# Side-chain review of a helical minibinder against Turicibacter YheD

The starting design is a 70-residue minibinder that lays two helices against a mostly helical surface of the endospore coat-associated protein YheD from Turicibacter. Every structure and outcome described here is computed, and none has been measured.

Target sequence, possibly a single domain: MNSKTKNGINFDLRLHVQKNGSGEWVVTTIYPRFSLTDSIVTNINSGGATNYLIPFLKQEDPECTYDMERYLEVFALQLARHLDQLQMEKYNETLDEIGIDIGLDDMKKIWIYEVNWRPGCPPAFYLELDVVKNTIHYAIFLANKNKLNSTSD

Starting design: SKSYKEILQELKKELNQLADQIADYSEDLIEKVENPKDEDDIEEIKKDFKRLKRLIYRFNKARRRLKRLQ

On the binder's first helix, Ala19, Ile22, Ser26, Leu29, Ile30 and Val33 follow a largely nonpolar target strip that includes Val132, Ile136, Ala139, Ile140 and Ala143. The second helix adds packing from Ile42, Phe49, Leu52, Ile56 and Phe59, while its Lys53 and Arg64 form salt bridges with target Glu97 and Glu93.

Each step mutates the parent sequence, meaning the best design so far. Residue numbers up to 70 refer to the binder, and higher ones to the target.

## Step 1: K12F, N16S and D20K

Three polar residues on the first helix change. Lys12 pairs with target Asp153, Asn16 hydrogen-bonds to Asn146 and Ser150, and Asp20 grazes Lys147. Against the target, the variant is predicted to perform far worse than the parent sequence. No reliable pose emerges. Lost polar contacts may be responsible, but no single mutation can be blamed.

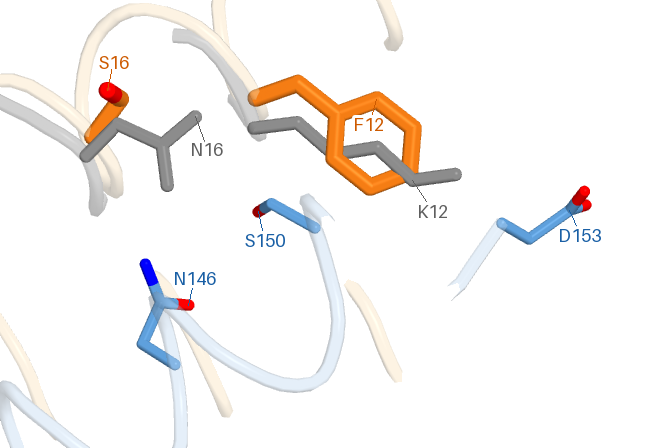
N16S and K12F near target Asn146, Ser150 and Asp153, with old side chains gray, new ones orange and target residues blue. Here and below, any dashes link polar atoms that lie close in one sampled model; the description keeps to bonds found in a majority of the models.

## Step 2: A19F

Ala19 rests its methyl group on target Ala143 and Asn146. The model output for A19F is severely impaired binding. The binder cannot be placed with confidence, which suggests that the helices sit too close here to admit a ring.

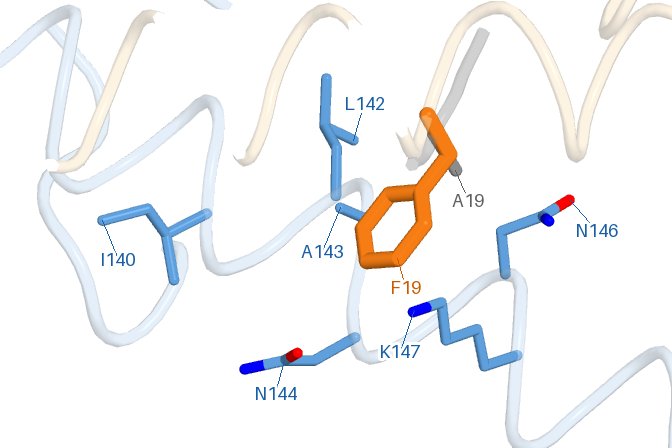
A19F overlaid on the parent's pose, near target Ala143, Asn146 and Lys147.

## Step 3: S26L

Ser26, midway along the first helix, lies against target Ile140. The binder bearing S26L is expected to engage the target far less tightly than the parent sequence does. Its placement is uncertain. Leucine matches isoleucine in chemistry, so size is the likelier problem.

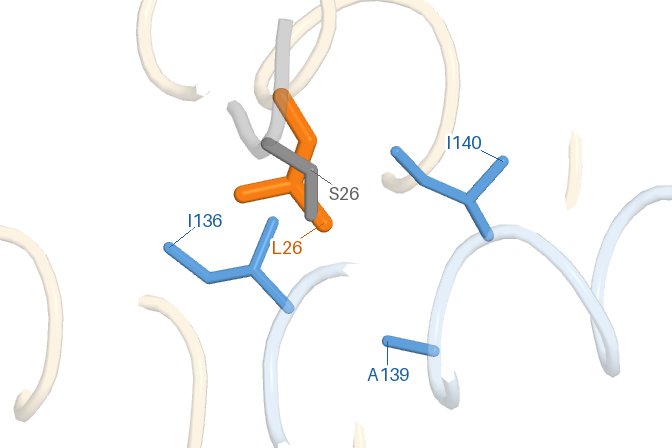
S26L beside target Ile136, Ala139 and Ile140.

## Step 4: V33L

Val33, late in the first helix, contacts target Val132 and Lys133. The V33L variant is predicted to perform worse than the parent sequence. There is no dependable pose to inspect, but leucine's longer reach may fit less well than compact valine.

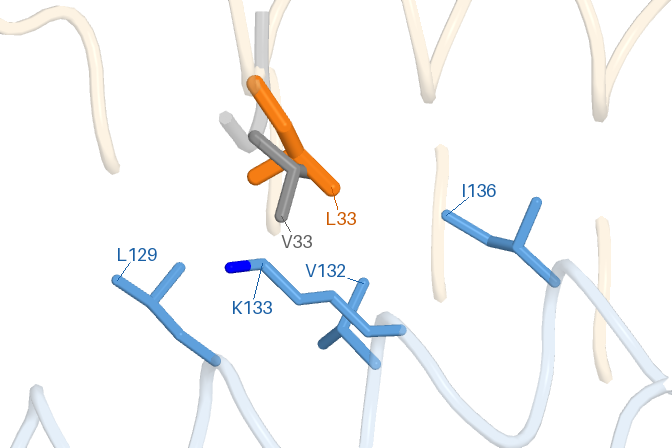
V33L among target Leu129, Val132, Lys133 and Ile136.

## Step 5: K46M

Lys46, on the second helix, only brushes target Glu128. The model output for K46M is improved binding, and the mutation is carried forward. Met46 packs against target Val132, although the Lys53 salt bridge to Glu97 disappears. A flexible nonpolar chain probably extends the hydrophobic interface where lysine contributes little.

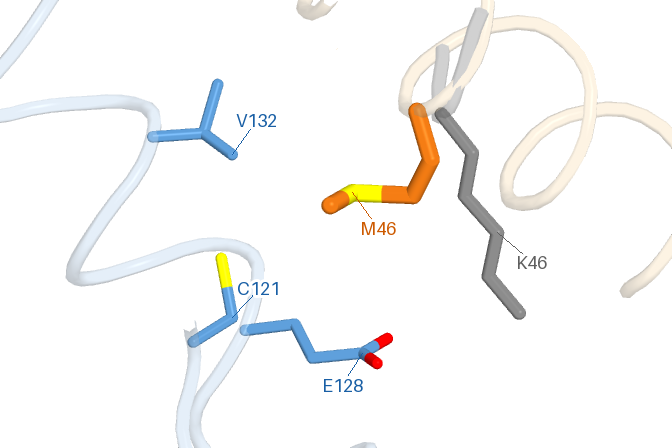
K46M with target Cys121, Glu128 and Val132.

## Step 6: F59V

Phe59, on the second helix, covers target Leu142 and Asn146. The binder bearing F59V is predicted to engage less tightly than the parent sequence. Val59 scarcely reaches Asn146, and Asn16 loses its hydrogen bond to that residue. Despite new packing elsewhere, valine seems too short to replace the ring.

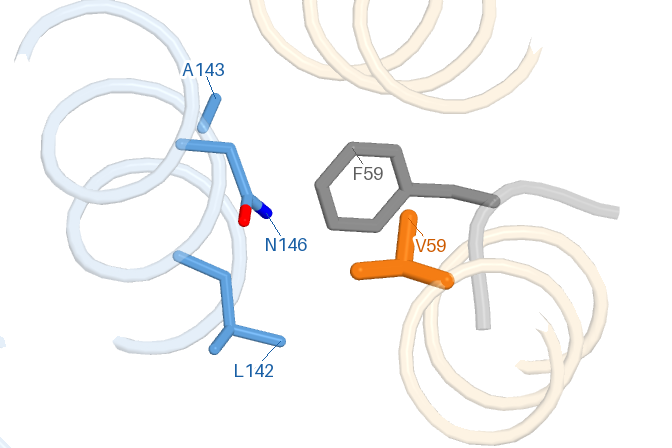
F59V opposite target Leu142, Ala143 and Asn146.

## Step 7: N60W and K67H

Late in the second helix, Asn60 skims target Leu142, and Lys67 hydrogen-bonds to the backbone of Asn92. The variant's computed performance is worse than that of the parent sequence. Trp60 packs against Thr94 and Leu142, and His67 both contacts and hydrogen-bonds to Asn92, but Phe59 loses Leu142. The added contacts may come at the cost of a more useful one.

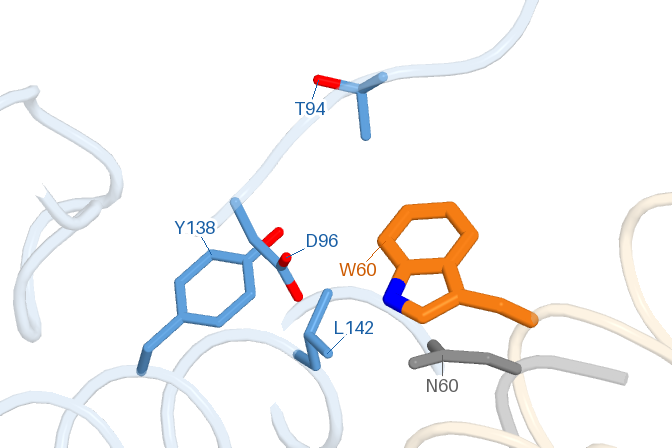
N60W near target Thr94, Asp96, Tyr138 and Leu142.

## Step 8: N16V and I22Y

Asn16 bonds to target Asn146 and Ser150, while Ile22 sits on Ala139. Modelling this pair gives greatly impaired binding, with no trustworthy pose. Valine's side chain cannot hydrogen-bond, and tyrosine may crowd Ala139. Either could account for the result.

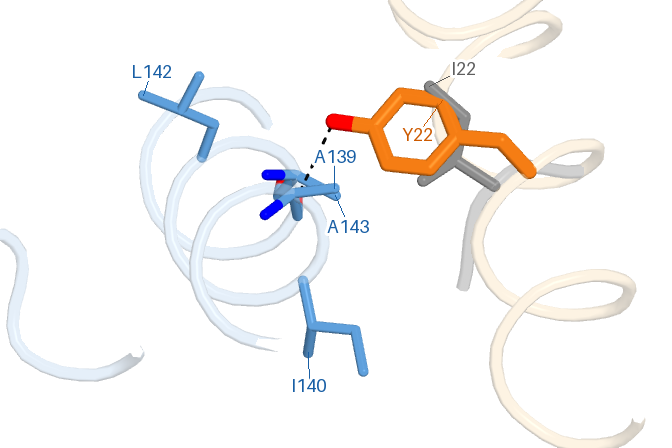
I22Y beside target Ala139, Ile140, Leu142 and Ala143.

## Step 9: L15Y, A19M and D20E

In the current parent sequence, Leu15 grazes target Asn146, Ala19 contacts Ala143, and Asp20 forms a salt bridge with Lys147. The mutated binder is expected to engage far less tightly. Tyr15 meets Asn146 and Met19 spreads over Ala143, Asn146 and Lys147, but Glu20 has no stable partner and Asn16 loses its bond to Asn146. Extra bulk plausibly disturbs these polar pairings.

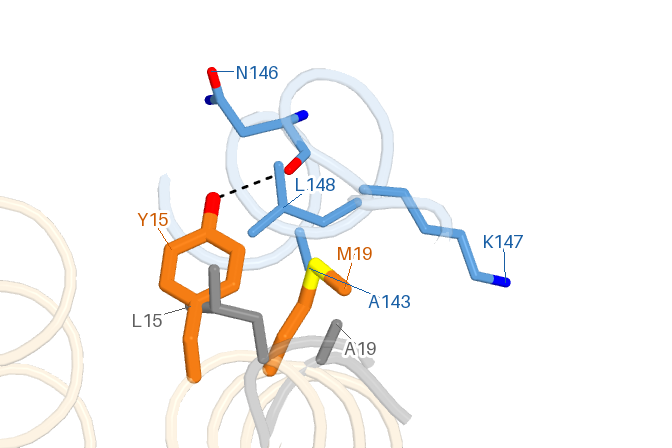
A19M and L15Y near target Ala143, Asn146 and Lys147.

## Step 10: A19L, M46K and K67E

Ala19 and Met46 contact target Ala143 and Val132, respectively, and Lys67 bonds to the Asn92 backbone. The variant is predicted to perform far worse than the parent sequence, and its pose is unresolved. It enlarges position 19, undoes K46M and removes a hydrogen-bond donor, any of which could contribute.

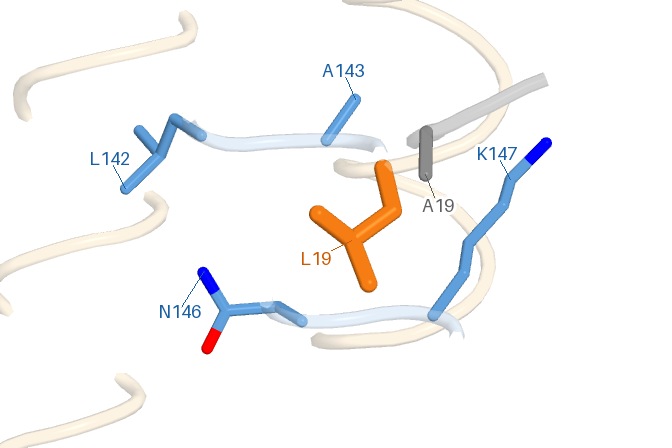
A19L with target Leu142, Ala143, Asn146 and Lys147.

## Step 11: I45E

Ile45, on the second helix, makes only glancing contact with target Leu129. The model output for I45E is impaired binding. Glu45 finds no lasting partner, Met46 leaves Val132 and Lys67 loses its backbone bond, although Lys53 regains Glu97 and Leu52 reaches Ala139. Isoleucine may support neighboring nonpolar packing in a way that a charged residue cannot.

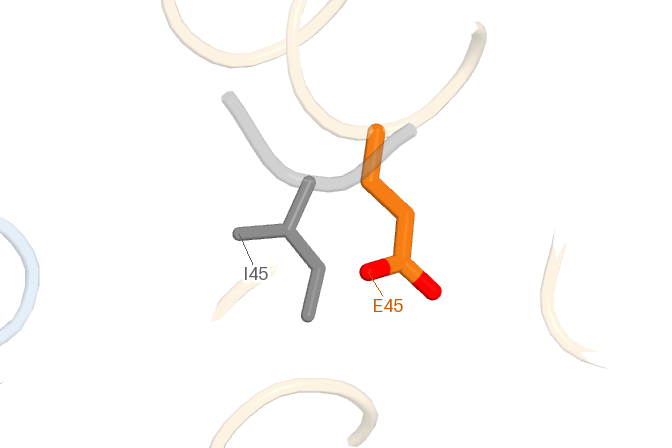
I45E with the old binder overlaid on the new pose, and no target residue near enough to draw.

## Step 12: V33A and M46N

Val33 and Met46 meet target Val132 from different helices, and Val33 also touches Lys133. The binder bearing both mutations is predicted to engage far less tightly than the parent sequence. Ala33 contacts Leu129 instead, and Asn46 only skims Phe125 and Glu128. Neither covers Val132, which is a likely cause.

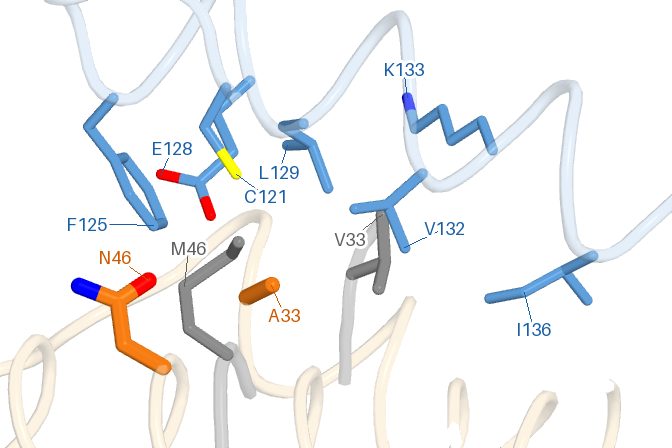
V33A and M46N around target Phe125, Glu128, Leu129, Val132 and Lys133.

## Step 13: N16D and I30E

On the first helix, Asn16 bonds to target Asn146 and Ser150, and Ile30 lies against Ile136 and His137. The variant is predicted to perform better than the parent sequence, and both mutations join Met46. Asp16 keeps both hydrogen bonds, while Glu30 retains Ile136 and bonds to His137.

Elsewhere, Phe49 gains target Cys121, Leu52 gains Ala139 and Lys53 recovers its salt bridge to Glu97, while Lys67 loses its backbone bond. The acids may help by preserving existing contacts while adding a polar one, but their contributions cannot be separated.

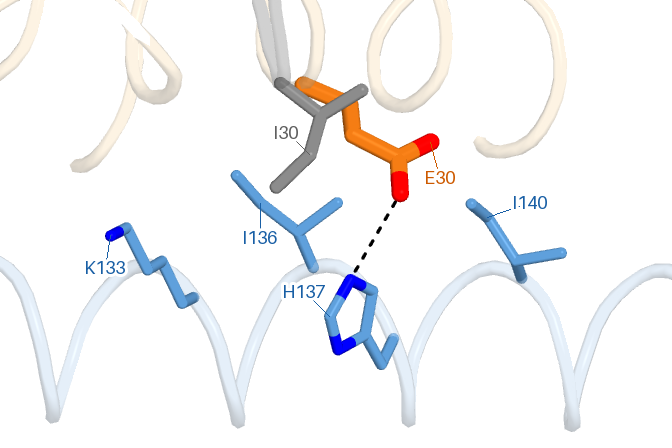
I30E beside target Lys133, Ile136, His137 and Ile140.

## Step 14: S26A, F59Y and R64K

Ser26 touches target Ile140, Phe59 covers Leu142 and Asn146, and Arg64 pairs with Glu93 in a loop. The model indicates improved binding, and all three mutations enter the parent sequence.

Ala26 stays on Ile140, and Tyr59 keeps the ring's packing while adding a hydrogen bond to Asn146. Lys64 retains the salt bridge, contacts Asn92 and bonds to the Tyr91 backbone. Asn60 also gains a bond to Asp96. The set probably works because it adds hydrogen bonds while keeping each position small, aromatic or positive, as before.

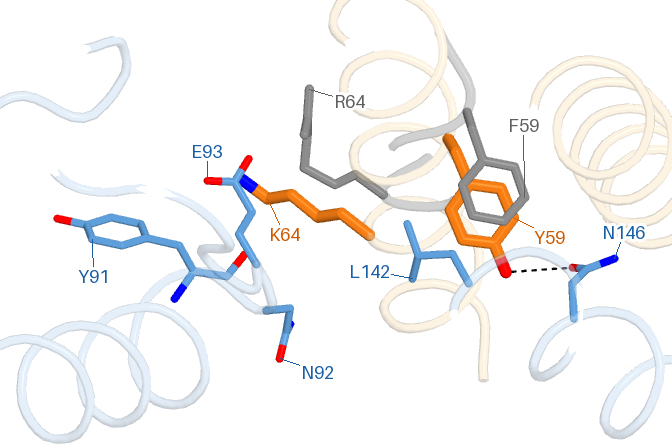
R64K and F59Y with target Tyr91, Asn92, Glu93, Leu142 and Asn146.

## Step 15: I42H and F49K

On the second helix, Ile42 rests on target Phe125, and Phe49 on Val132 and Thr135. The binder bearing I42H and F49K is expected to engage more tightly than the parent sequence, and both are kept.

Those contacts survive, while His42 adds a hydrogen bond to Glu128 and Lys49 a salt bridge to Glu97. Lys53 pairs with Asp96 as Asn60 releases it. Both new side chains appear to suit the border between nonpolar and acidic surface, packing with their carbons and bonding through their nitrogens.

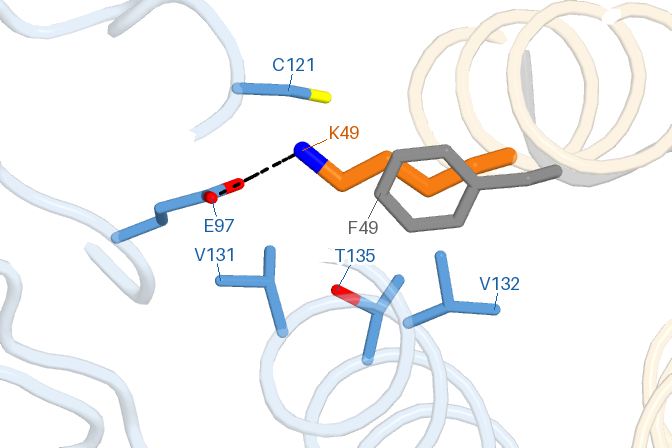
F49K near target Glu97, Val132 and Thr135.

## Step 16: K49H and K67R

Lys49 pairs with target Glu97 and lies across Val132 and Thr135, while Lys67 touches Asn92. Predicted performance is on par with the parent sequence, which stays unchanged. His49 keeps the packing but trades the salt bridge for a hydrogen bond to Thr135. Arg67 adds contact with Met88 and hydrogen bonding to Asn92, while Lys53 and Ile56 lose some packing. The gains and losses may cancel.

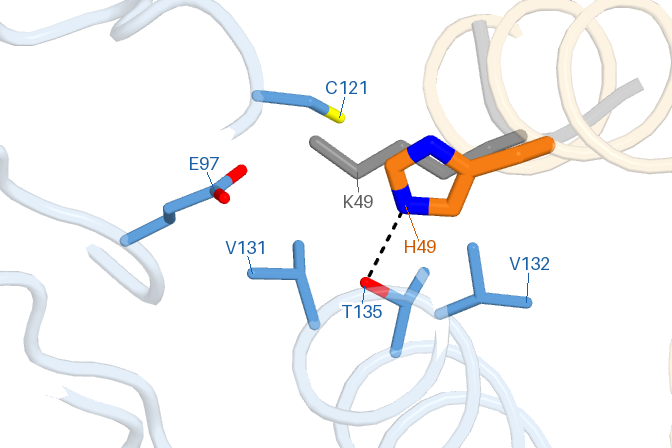
K49H near target Glu97, Val132 and Thr135.

## Step 17: A19F and A26Y

Ala19 faces target Ala143 and Asn146, and Ala26 faces Ile140. The model output for the pair is severely impaired binding, without a credible pose. Crowding is again the likely reason. Since A19F alone is very damaging in step 2, this says little about Tyr26 itself.

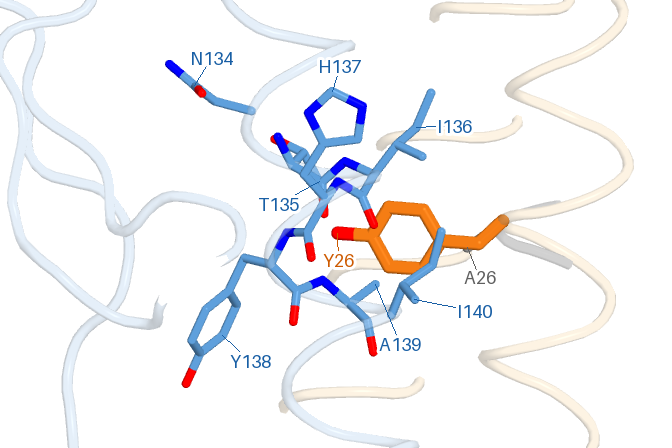
A26Y overlaid on the parent's pose, near target Ile136, Ala139 and Ile140.

## Step 18: I56T and Y59Q

Ile56 nestles against target Tyr138, Ala139 and Leu142, while Tyr59 covers Leu142 and bonds to Asn146. The mutated binder is predicted to engage far less tightly than the parent sequence. Thr56 hardly reaches Ala139 and Leu142. Gln59 still bonds to Asn146 but leaves Leu142, and Asp16 loses its bond to Asn146. A hydrogen bond at position 59 apparently cannot compensate for the lost nonpolar packing.

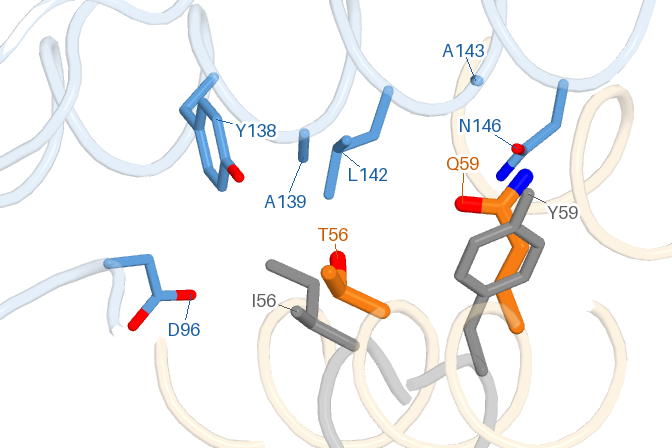
Y59Q and I56T opposite target Tyr138, Ala139, Leu142 and Asn146.

## The final design

The best design comes from step 15 and carries N16D, S26A, I30E, I42H, K46M, F49K, F59Y and R64K. It is predicted to bind far better than the start, with a confidently modelled interface.

Final sequence: SKSYKEILQELKKELDQLADQIADYAEDLEEKVENPKDEDDHEEIMKDKKRLKRLIYRYNKARKRLKRLQ

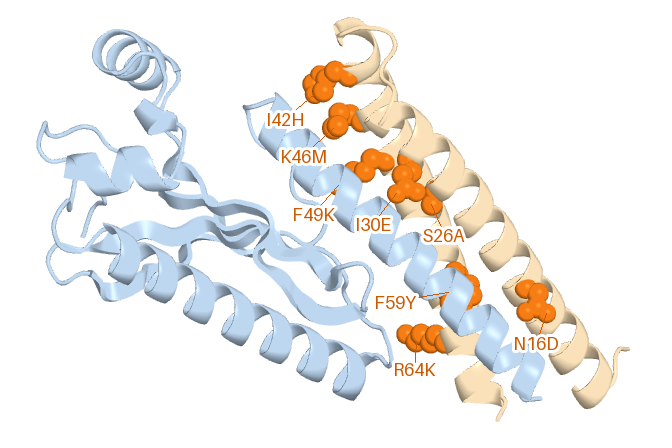
The whole final complex, with the target pale blue, the binder pale orange and side chains that differ from the start as orange spheres.

## What this target wants from a binder

The predictions favor a closely fitted nonpolar core. On the binder's first helix, that means small residues at 19 and 26, opposite target Ala143 and Ile140, and valine at 33. On the second, it means isoleucine at 45 and methionine at 46 near target Val132, and an aromatic ring at 59 over Leu142. Ile22, Leu29, Leu52 and Ile56 complete the core, though none is tested alone.

Around it, the predictions favor polar groups that preserve existing contacts: Asp16 for target Asn146 and Ser150, His42 for Glu128, and lysines at 49, 53 and 64 for the acidic patch of Glu93, Asp96 and Glu97. Glu30 still packs against Ile136, though its bond to His137 is absent from the final model. The mutations among these arrive in groups, so their individual value is uncertain.

The predictions disfavor bulk at 19 or 26, a negative charge at 45, and loss of the ring at 59. Combinations that remove hydrogen bonding at 16 or uncover target Val132 or Leu142 also fare poorly, even when they add contacts elsewhere.